# Mutating a nanobody against ribosomal protein bL21

The target is bL21, a protein of the large ribosomal subunit, here from Chitinophagaceae. The site is a patch of strands and neighbouring loops that mixes charged and hydrophobic side chains. The binder is a 125-residue nanobody.

Target sequence: MFAVVTIAGQQFRVAKNDELYVHRLSGNEGDKVEFSDVLMTGTDSTIAVGSTVKAVIKAEIVSHEKGDKVLIFKKKRRKGYQKLNGHRQSLTKIKILDIA

Starting nanobody: QVQLQESGGGLVQAGGSLRLSCAASGHTFSIKYVGWFRQAPGKEREFVGAINWERGSTSYADSVKDRFTISRDNAKNTVYLEMNNLKPEDTAVYYCAAKVRNTYIINRADAYDYWGQGTQVTVSS

Predicted structure:
């Protein structure tokens, strides 16, 4: 069984036992979190979408981390120069415990 | 503004069963979760389980998983905690709590905004 869920403003396809990085969540390692903004669920034989979706995503916070440094390319055409900025996203690693 | 009232506590022998009720009133449309917590004398308040108000999905602490069941009466603003195979270690004051914040944490007391007064459950050996 898989689900498509919105977590901290981004959409993810998840299944039980998946580990994934999402935008930083409040809370501590080991905290139980649930996500109810579930857009669809599916199995090998069925798909549920819209208002018929009743499942929530049950997960646990594994860690809080910074992502890899991302070079943000900015070009100001009128001034004719390029600027590179380093940026690291604040991320939370979660483990999917159940979709029910 | 949500008000919660627990009922159904009492004395029960080990191995027995008990059902607690949590009646919600006021702005119940704002509830995201109802949680059950318990506090034994001299200990900190402990998470027991929670139910998603709209979806009906339930989650439980490991210590009570498979023995306790949380449900909601759709026609009433009432949540139930059915406790089976009770052990002396389950003796505590049981509280229901309502989470109205749109945050994700469900198993910490500080995530819950409104609390009932508690009901005593005593399990004798």
């Amino acid at each position: 069984m898989f689900a498509v869920v919105t977590i901290a403003g981004q959409q993810f396809r998840v299944a039980k036992n998946d580990e994934l990085y999402v935008h930083r969540l409040s809370g501590n390692e080991g905290d139980k979190v649930e996500f109810s903004d579930v857009l669809m669920t599916g199995t090998d034989s069925t798909i549920a979408v819209g208002s018929t979706v009743k499942a929530v995503i049950k997960a646990e916070i594994v860690s809080h981390e910074k992502g890899d440094k991302v070079l943000i390319f900015k070009k100001k055409r009128r001034k004719g120069y390029q600027k590179l900025n380093g940026h690291r996203q604040s991320l939370t690693k979660i483990k999917i415990l159940d979709i029910a | 503004q949500v008000q919660l009232q627990e009922s159904g506590g009492g004395l029960v022998q080990a191995g027995g069963s008990l059902r607690l009720s949590c009646a919600a009133s006021g702005h119940t449309f704002s509830i995201k979760y109802v949680g059950w917590f318990r506090q034994a004398p001299g200990k900190e308040r402990e998470f027991v389980g929670a139910i998603n108000w709209e979806r009906g999905s339930t989650s439980y602490a490991d210590s009570v998983k498979d023995r306790f069941t949380i449900s909601r009466d759709n026609a009433k603003n009432t949540v139930y905690l059915e406790m089976n195979n009770l052990k002396p270690e389950d003796t505590a004051v049981y509280y229901c709590a309502a989470k109205v914040r749109n945050t994700y944490i469900i198993n910490r007391a500080d995530a819950y905004d409104y609390w009932g007064q508690g009901t005593q459950v005593t399990v004798s050996s």

Residues are numbered sequentially along each chain, without an antibody numbering scheme. Every structure and binding change here is a computer prediction, not an observation.

At the start, the nanobody's CDR3 runs along target residues D31 to F35, pairing backbones with K32 and E34. Its CDR1 also reaches target E34, and its CDR2 meets the target at E34, S36, K54, V56 and K58. All mutations are in the nanobody. Each mutant is compared with the template, the best design so far, and replaces it only if predicted to improve on it.

1. Would T58A with I106M leave the nanobody binding any differently from the starting template? Yes, much more strongly, the model predicts. In CDR2, A58 keeps threonine's backbone hydrogen bond to target K58. In CDR3, M106 stays paired with the target's K32 backbone, while its packing moves from K32 and E34 to V33 and E34. Nanobody S57 and N107 gain hydrogen bonds to target K58 and D31 respectively, though R108 loses its salt bridge to D31. Neither mutation can take sole credit, and both enter the template.

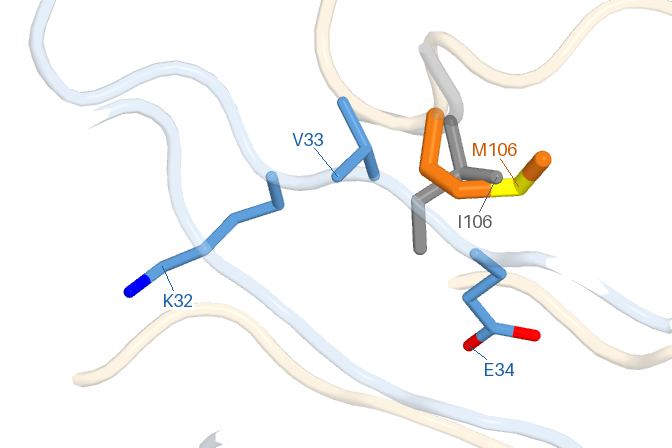
I106M beside target K32, V33 and E34, with the old side chain gray, the new one orange and target residues blue. Dashes in these pictures mark polar contacts in a single prediction; the discussion ignores those that don't recur across predictions.

2. Does the nanobody bind better with N52G, R55D and S59G? No, it is predicted to bind far worse, and the model cannot place it reliably. Of these CDR2 residues, N52 only grazes the target, but R55 hydrogen-bonds to the backbone of target S36 and A55, and S59 to target E34. Aspartate and glycine side chains cannot donate those bonds, which may explain the loss.

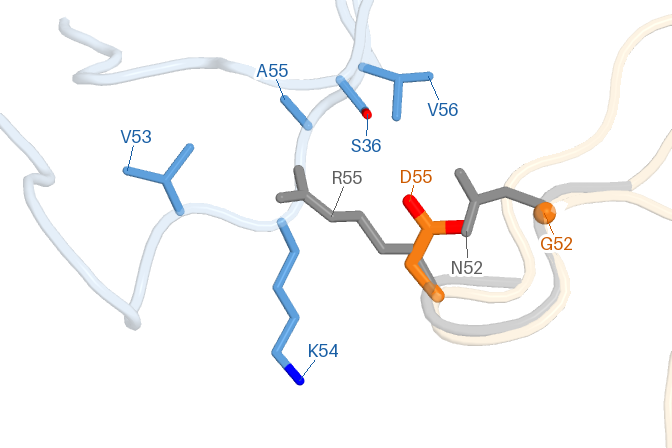
R55D and N52G laid onto the template's pose, near target S36 and V53 to V56.

3. Where does the Y33F, R55S, Y104F mutant stand relative to the template? Far behind in predicted binding, with no dependable pose. In the template, CDR1's Y33 hydrogen-bonds to target E34, while CDR3's Y104 bonds to target S26 and rests against L25, V33 and F35. Phenylalanine keeps each ring but drops its hydroxyl, and serine lacks arginine's reach. Any of these losses could matter.

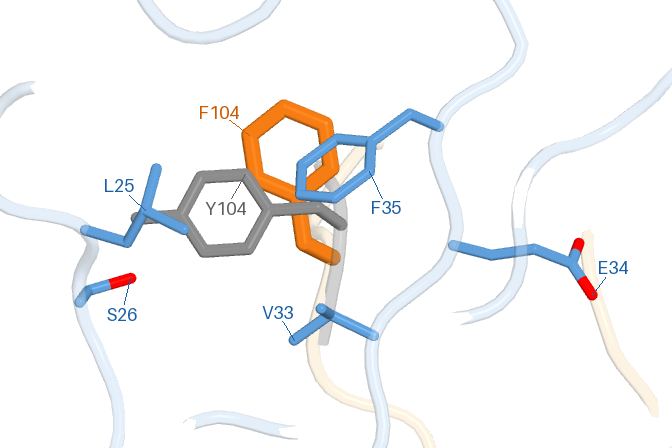
Y104F among target L25, S26, V33, E34 and F35.

4. How do S57I, S59N and N107T change binding? They sharply erode it in the prediction, leaving the pose uncertain. The template's S57 hydrogen-bonds to target K58 and the backbone of A100, which isoleucine's side chain cannot do. The other replacements stay polar but change shape, perhaps spoiling the bonds from S59 to target E34 and from N107 to target D31 and K32.

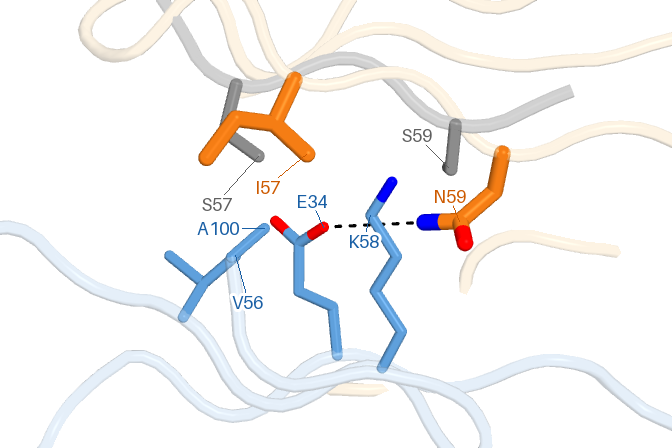
S57I and S59N near target E34, V56, K58 and A100.

5. Would N52D, S59G and N107H make this a worse binder or a better one? Much worse, by the model's estimate, and no convincing complex forms. Glycine removes the hydroxyl that meets target E34, aspartate adds negative charge near an acidic strand, and histidine puts a ring where N107 fits against target D31 and K32. Each is a plausible cause.

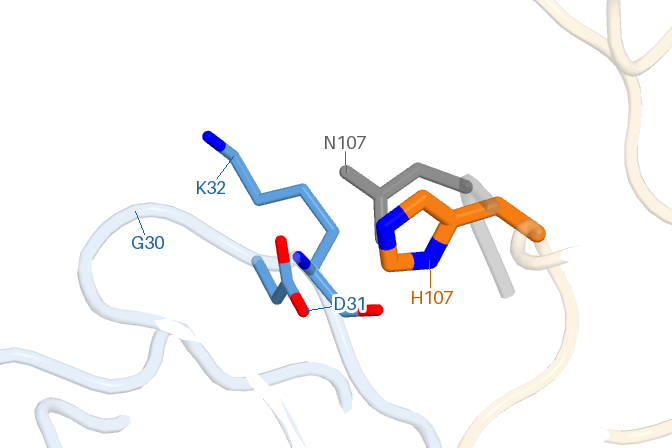
N107H beside target G30, D31 and K32.

6. Would Y104R, I105K and R108N make any difference to binding? Yes, predicted binding is far weaker, with no settled placement. In CDR3, I105 only brushes the target and R108 leans on target D31. The more suspicious change is Y104R, which offers a charge to the hydrophobic patch of target L25, V33 and F35.

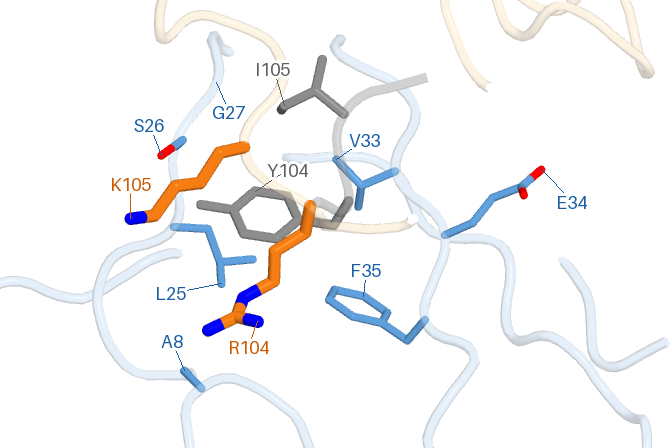
Y104R and I105K near target A8, L25 to G27 and V33 to F35.

7. Is binding better with R55F, S59N and Y104L? No, the computed result is much worse, and the binding mode is unresolved. Phenylalanine cannot reproduce R55's hydrogen bonds to the target backbone. Leucine keeps position 104 hydrophobic but lacks tyrosine's flat ring and hydroxyl, and the hydroxyl of S59 goes too.

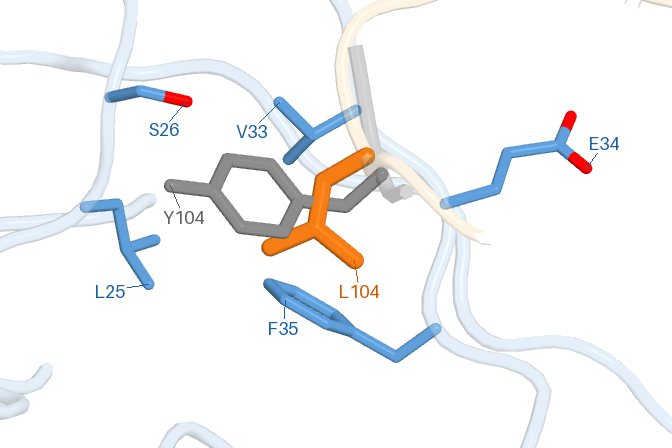
Y104L among target L25, S26, V33, E34 and F35.

8. How does the S59R, Y104L, M106Y mutant rank against the template? Far below it in the prediction, without a trustworthy pose. Arginine could in principle pair with target E34, but it is much larger than serine and would sit near the positive target K58. With both CDR3 packing residues also replaced, the cause cannot be singled out.

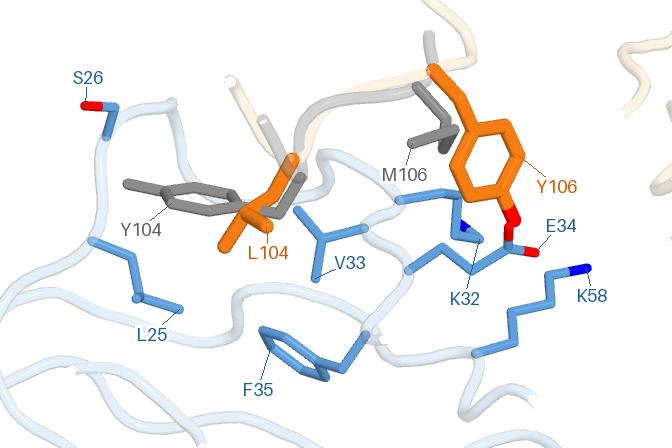
Y104L and M106Y near target L25, S26, K32 to F35 and K58.

9. What do S59N and Y104M do to binding? They are predicted to damage it badly, and the nanobody finds no clear seat. Flexible methionine may be a poor stand-in for a ring against target L25, V33 and F35. S59N, however, also appears in mutants 4 and 7, so it is just as suspect.

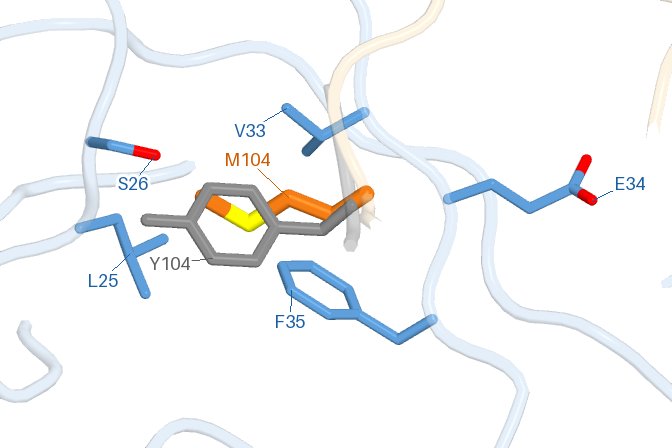
Y104M among target L25, S26, V33, E34 and F35.

10. Would V34I, I105V and M106I hurt or help? They help greatly, according to the model. Nanobody position 34, in CDR1, has no lasting target contact before or after. The smaller V105 settles against target D31, where isoleucine only skimmed the surface. Restored I106 keeps the backbone pairing and again packs against target K32 and E34. Nanobody Y104 trades its bonds to target S26 for one to the A8 backbone, N52 bonds to target S36, and S57 rests on target V56. The loops may simply fit better together, and all three mutations join the template.

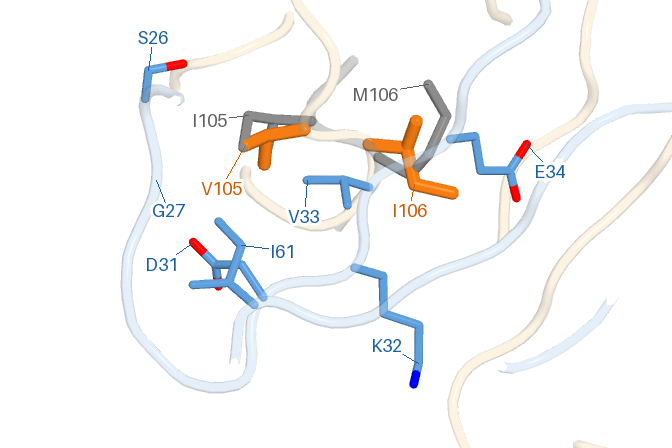
I105V and M106I near target S26, G27, D31 to E34 and I61.

11. Would Y104L with I106T bind any differently from the new template? Yes, far more weakly in the model, which cannot fix its position. Leucine has no hydroxyl to offer the target's A8 backbone. Threonine keeps isoleucine's branching but presents less hydrophobic surface to the stems of target K32 and E34. CDR3 probably loses some of its grip.

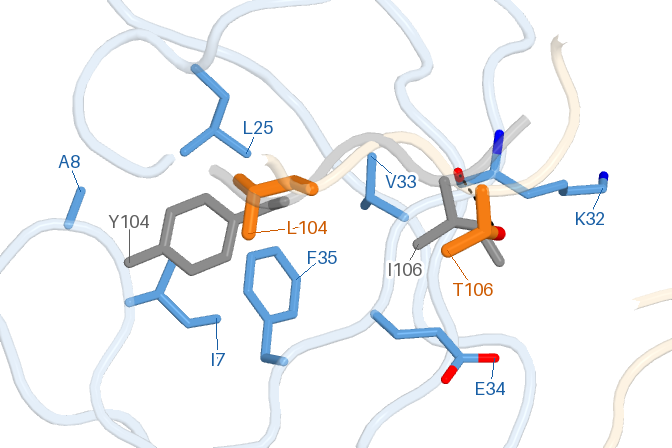
Y104L and I106T near target I7, A8, L25 and K32 to F35.

12. Does the nanobody bind better with A58E and I106Y? No, about the same by prediction, so the template stays. Both positions keep their backbone bonds, to target K58 and K32 respectively, which may be why they accept such different side chains. Y106 spreads across target K32, V33 and E34. In CDR2, N52 and S57 take over from S59 in bonding to target E34, while S57 loses its bond to target K58 and R55 its packing against target K54.

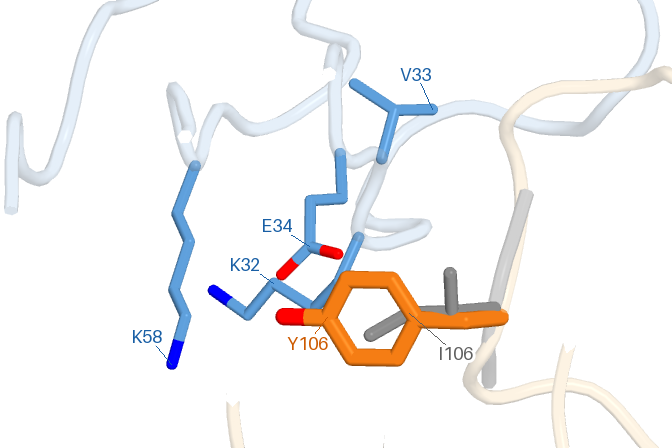
I106Y near target K32, V33, E34 and K58.

13. Where do S57M and R108Y place the nanobody relative to the template? Far behind it in modelled binding. M57 packs against target V56 and A100 but gives up serine's hydrogen bond to K58. Y108 hydrogen-bonds to target D31 in place of arginine's salt bridge. Nanobody N52, R55 and N107 also lose hydrogen bonds, so the added packing seems poor compensation for the polar contacts.

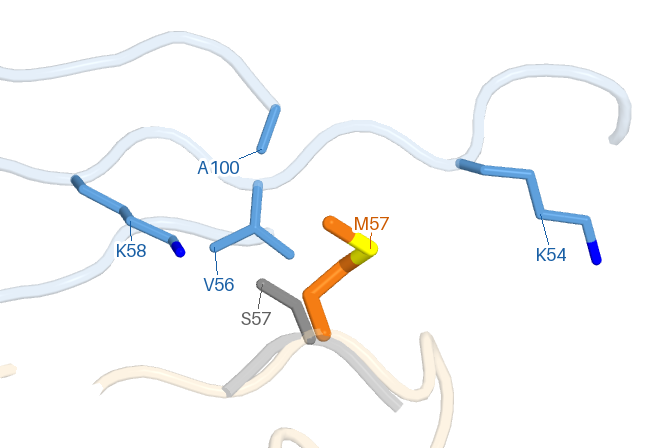
S57M near target K54, V56, K58 and A100.

14. How is binding affected by S57E, S59G and Y104A? It is predicted to fall steeply, with no credible pose. Glutamate might pair with target K58, but it also brings negative charge toward target E34. Glycine drops S59's bonds to both residues, and alanine strips away the ring that covers the target's hydrophobic patch.

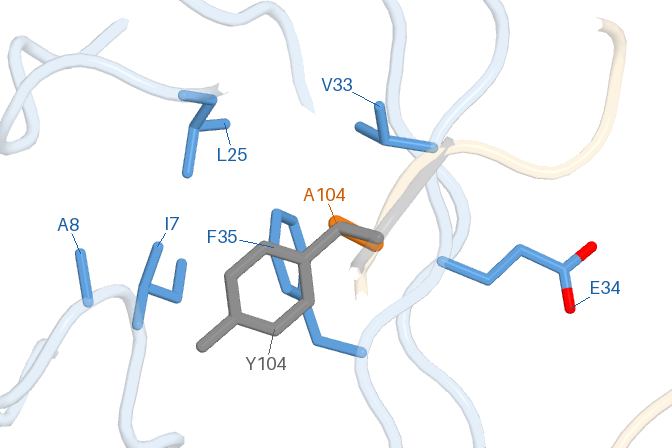
Y104A near target I7, A8, L25 and V33 to F35.

15. Would Y33R, S59P and N107T make for a worse binder or a better one? A far worse one, the model suggests, and it cannot place the nanobody with confidence. Y33 and S59 both hydrogen-bond to target E34, and arginine's complementary charge does not rescue this combination. Proline also constrains the CDR2 backbone, while threonine may not reach target D31 as N107 does.

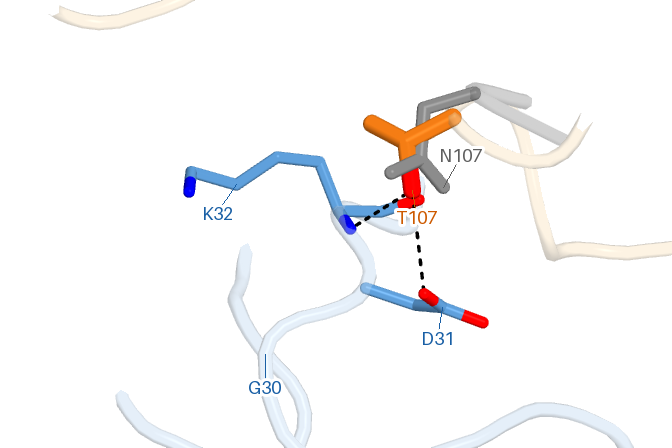
N107T beside target G30, D31 and K32.

16. Would Y33T, A58V and V105L alter binding? Yes, they are expected to weaken it greatly. T33 loses tyrosine's hold on target E34, while V58 keeps its backbone bond to target K58. L105 touches target S26, G27 and V33 as well as D31, and Y104 regains contact with S26. Meanwhile, nanobody N52 switches from target S36 to E34, and R55 lets go of the S36 and A55 backbone. Broader CDR3 contact apparently cannot offset the losses in the other loops.

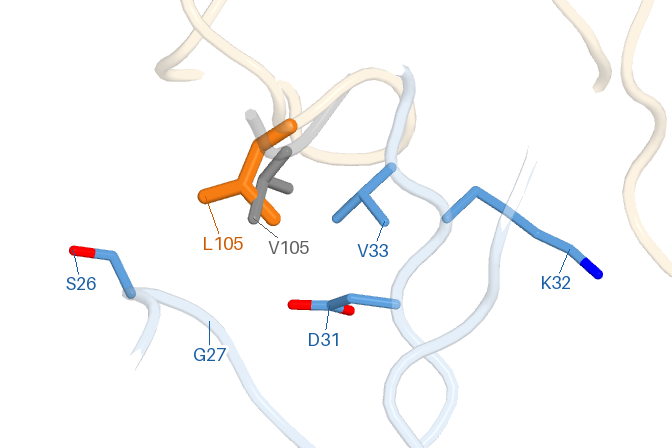
V105L near target S26, G27 and D31 to V33.

17. Is the nanobody a better binder with V105L and N107H? No, a much worse one in the prediction. L105 again spreads toward target S26 and G27. H107 still touches target K32 but loses asparagine's hydrogen bonds to D31 and the K32 backbone. Nanobody I106 loses its backbone pairing with K32 too, suggesting that the bulkier residues nudge CDR3 off the strand. In CDR2, S57 gains a bond while N52 and R55 lose bonds.

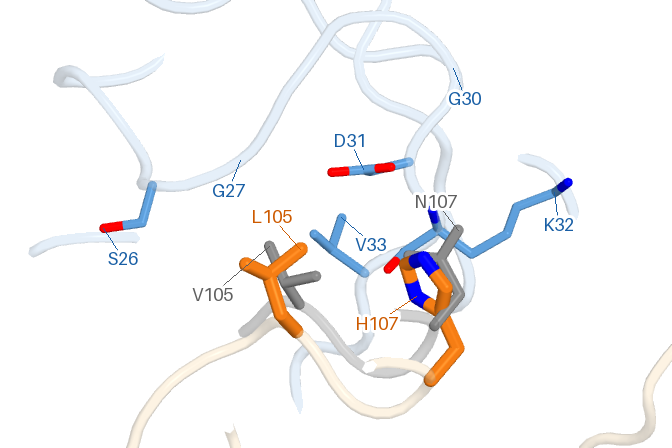
V105L and N107H near target S26, G27 and G30 to V33.

18. Where does the S59E, N107E mutant stand against the template? Far behind, as computed. E59 forms a salt bridge with target K58, but sits close to the like-charged E34, which serine hydrogen-bonds to. E107 keeps only its packing against target K32. Nanobody S57 loses its contacts with target V56 and K58, and N52 its bond to S36. Both glutamates replace hydrogen-bond donors that face acidic residues, a likely mismatch.

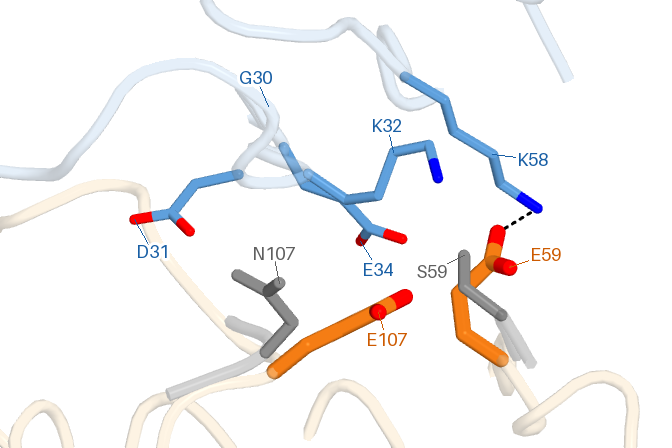
N107E and S59E near target G30, D31, K32, E34 and K58.

The best design overall is mutant 10, which has a confidently modelled interface and is predicted to bind far better than the start. It carries V34I, T58A and I105V, with position 106 back at isoleucine.

Final nanobody: QVQLQESGGGLVQAGGSLRLSCAASGHTFSIKYIGWFRQAPGKEREFVGAINWERGSASYADSVKDRFTISRDNAKNTVYLEMNNLKPEDTAVYYCAAKVRNTYVINRADAYDYWGQGTQVTVSS

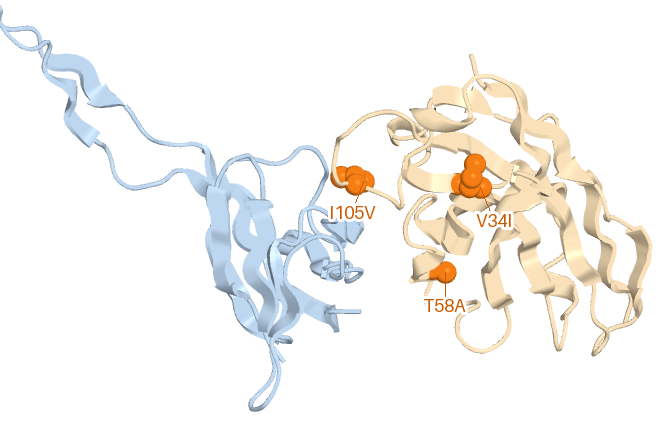
The final complex, with the target pale blue, the nanobody pale orange and side chains that differ from the start as orange spheres.

So what does bL21 want from a binder? Mutations always come in groups here, so preferences at single positions are inferences. The predictions favor a CDR3 that pairs backbones with target K32 and E34, with tyrosine at 104 covering target L25, V33 and F35. They favor compact valine at 105 and a sizeable hydrophobic side chain at 106, where isoleucine, methionine and tyrosine all appear in well-ranked designs. Nanobody N107 and R108 supply hydrogen bonding and positive charge for target D31.

In the other loops, the predictions favor hydrogen-bond donors: Y33 and S59 for target E34, the small S57 and S59 for target K58, N52 for target S36, and the long R55 for the target backbone at S36, K54 and A55. Position 58 binds through its backbone and looks more forgiving, with alanine in the best design.

The predictions argue against acidic side chains facing target D31 or E34, leucine at 105, and trading polar contacts for bulk. Every mutant that replaces nanobody Y33, R55, S59, Y104 or N107 is predicted to bind far worse, so these are the residues to keep.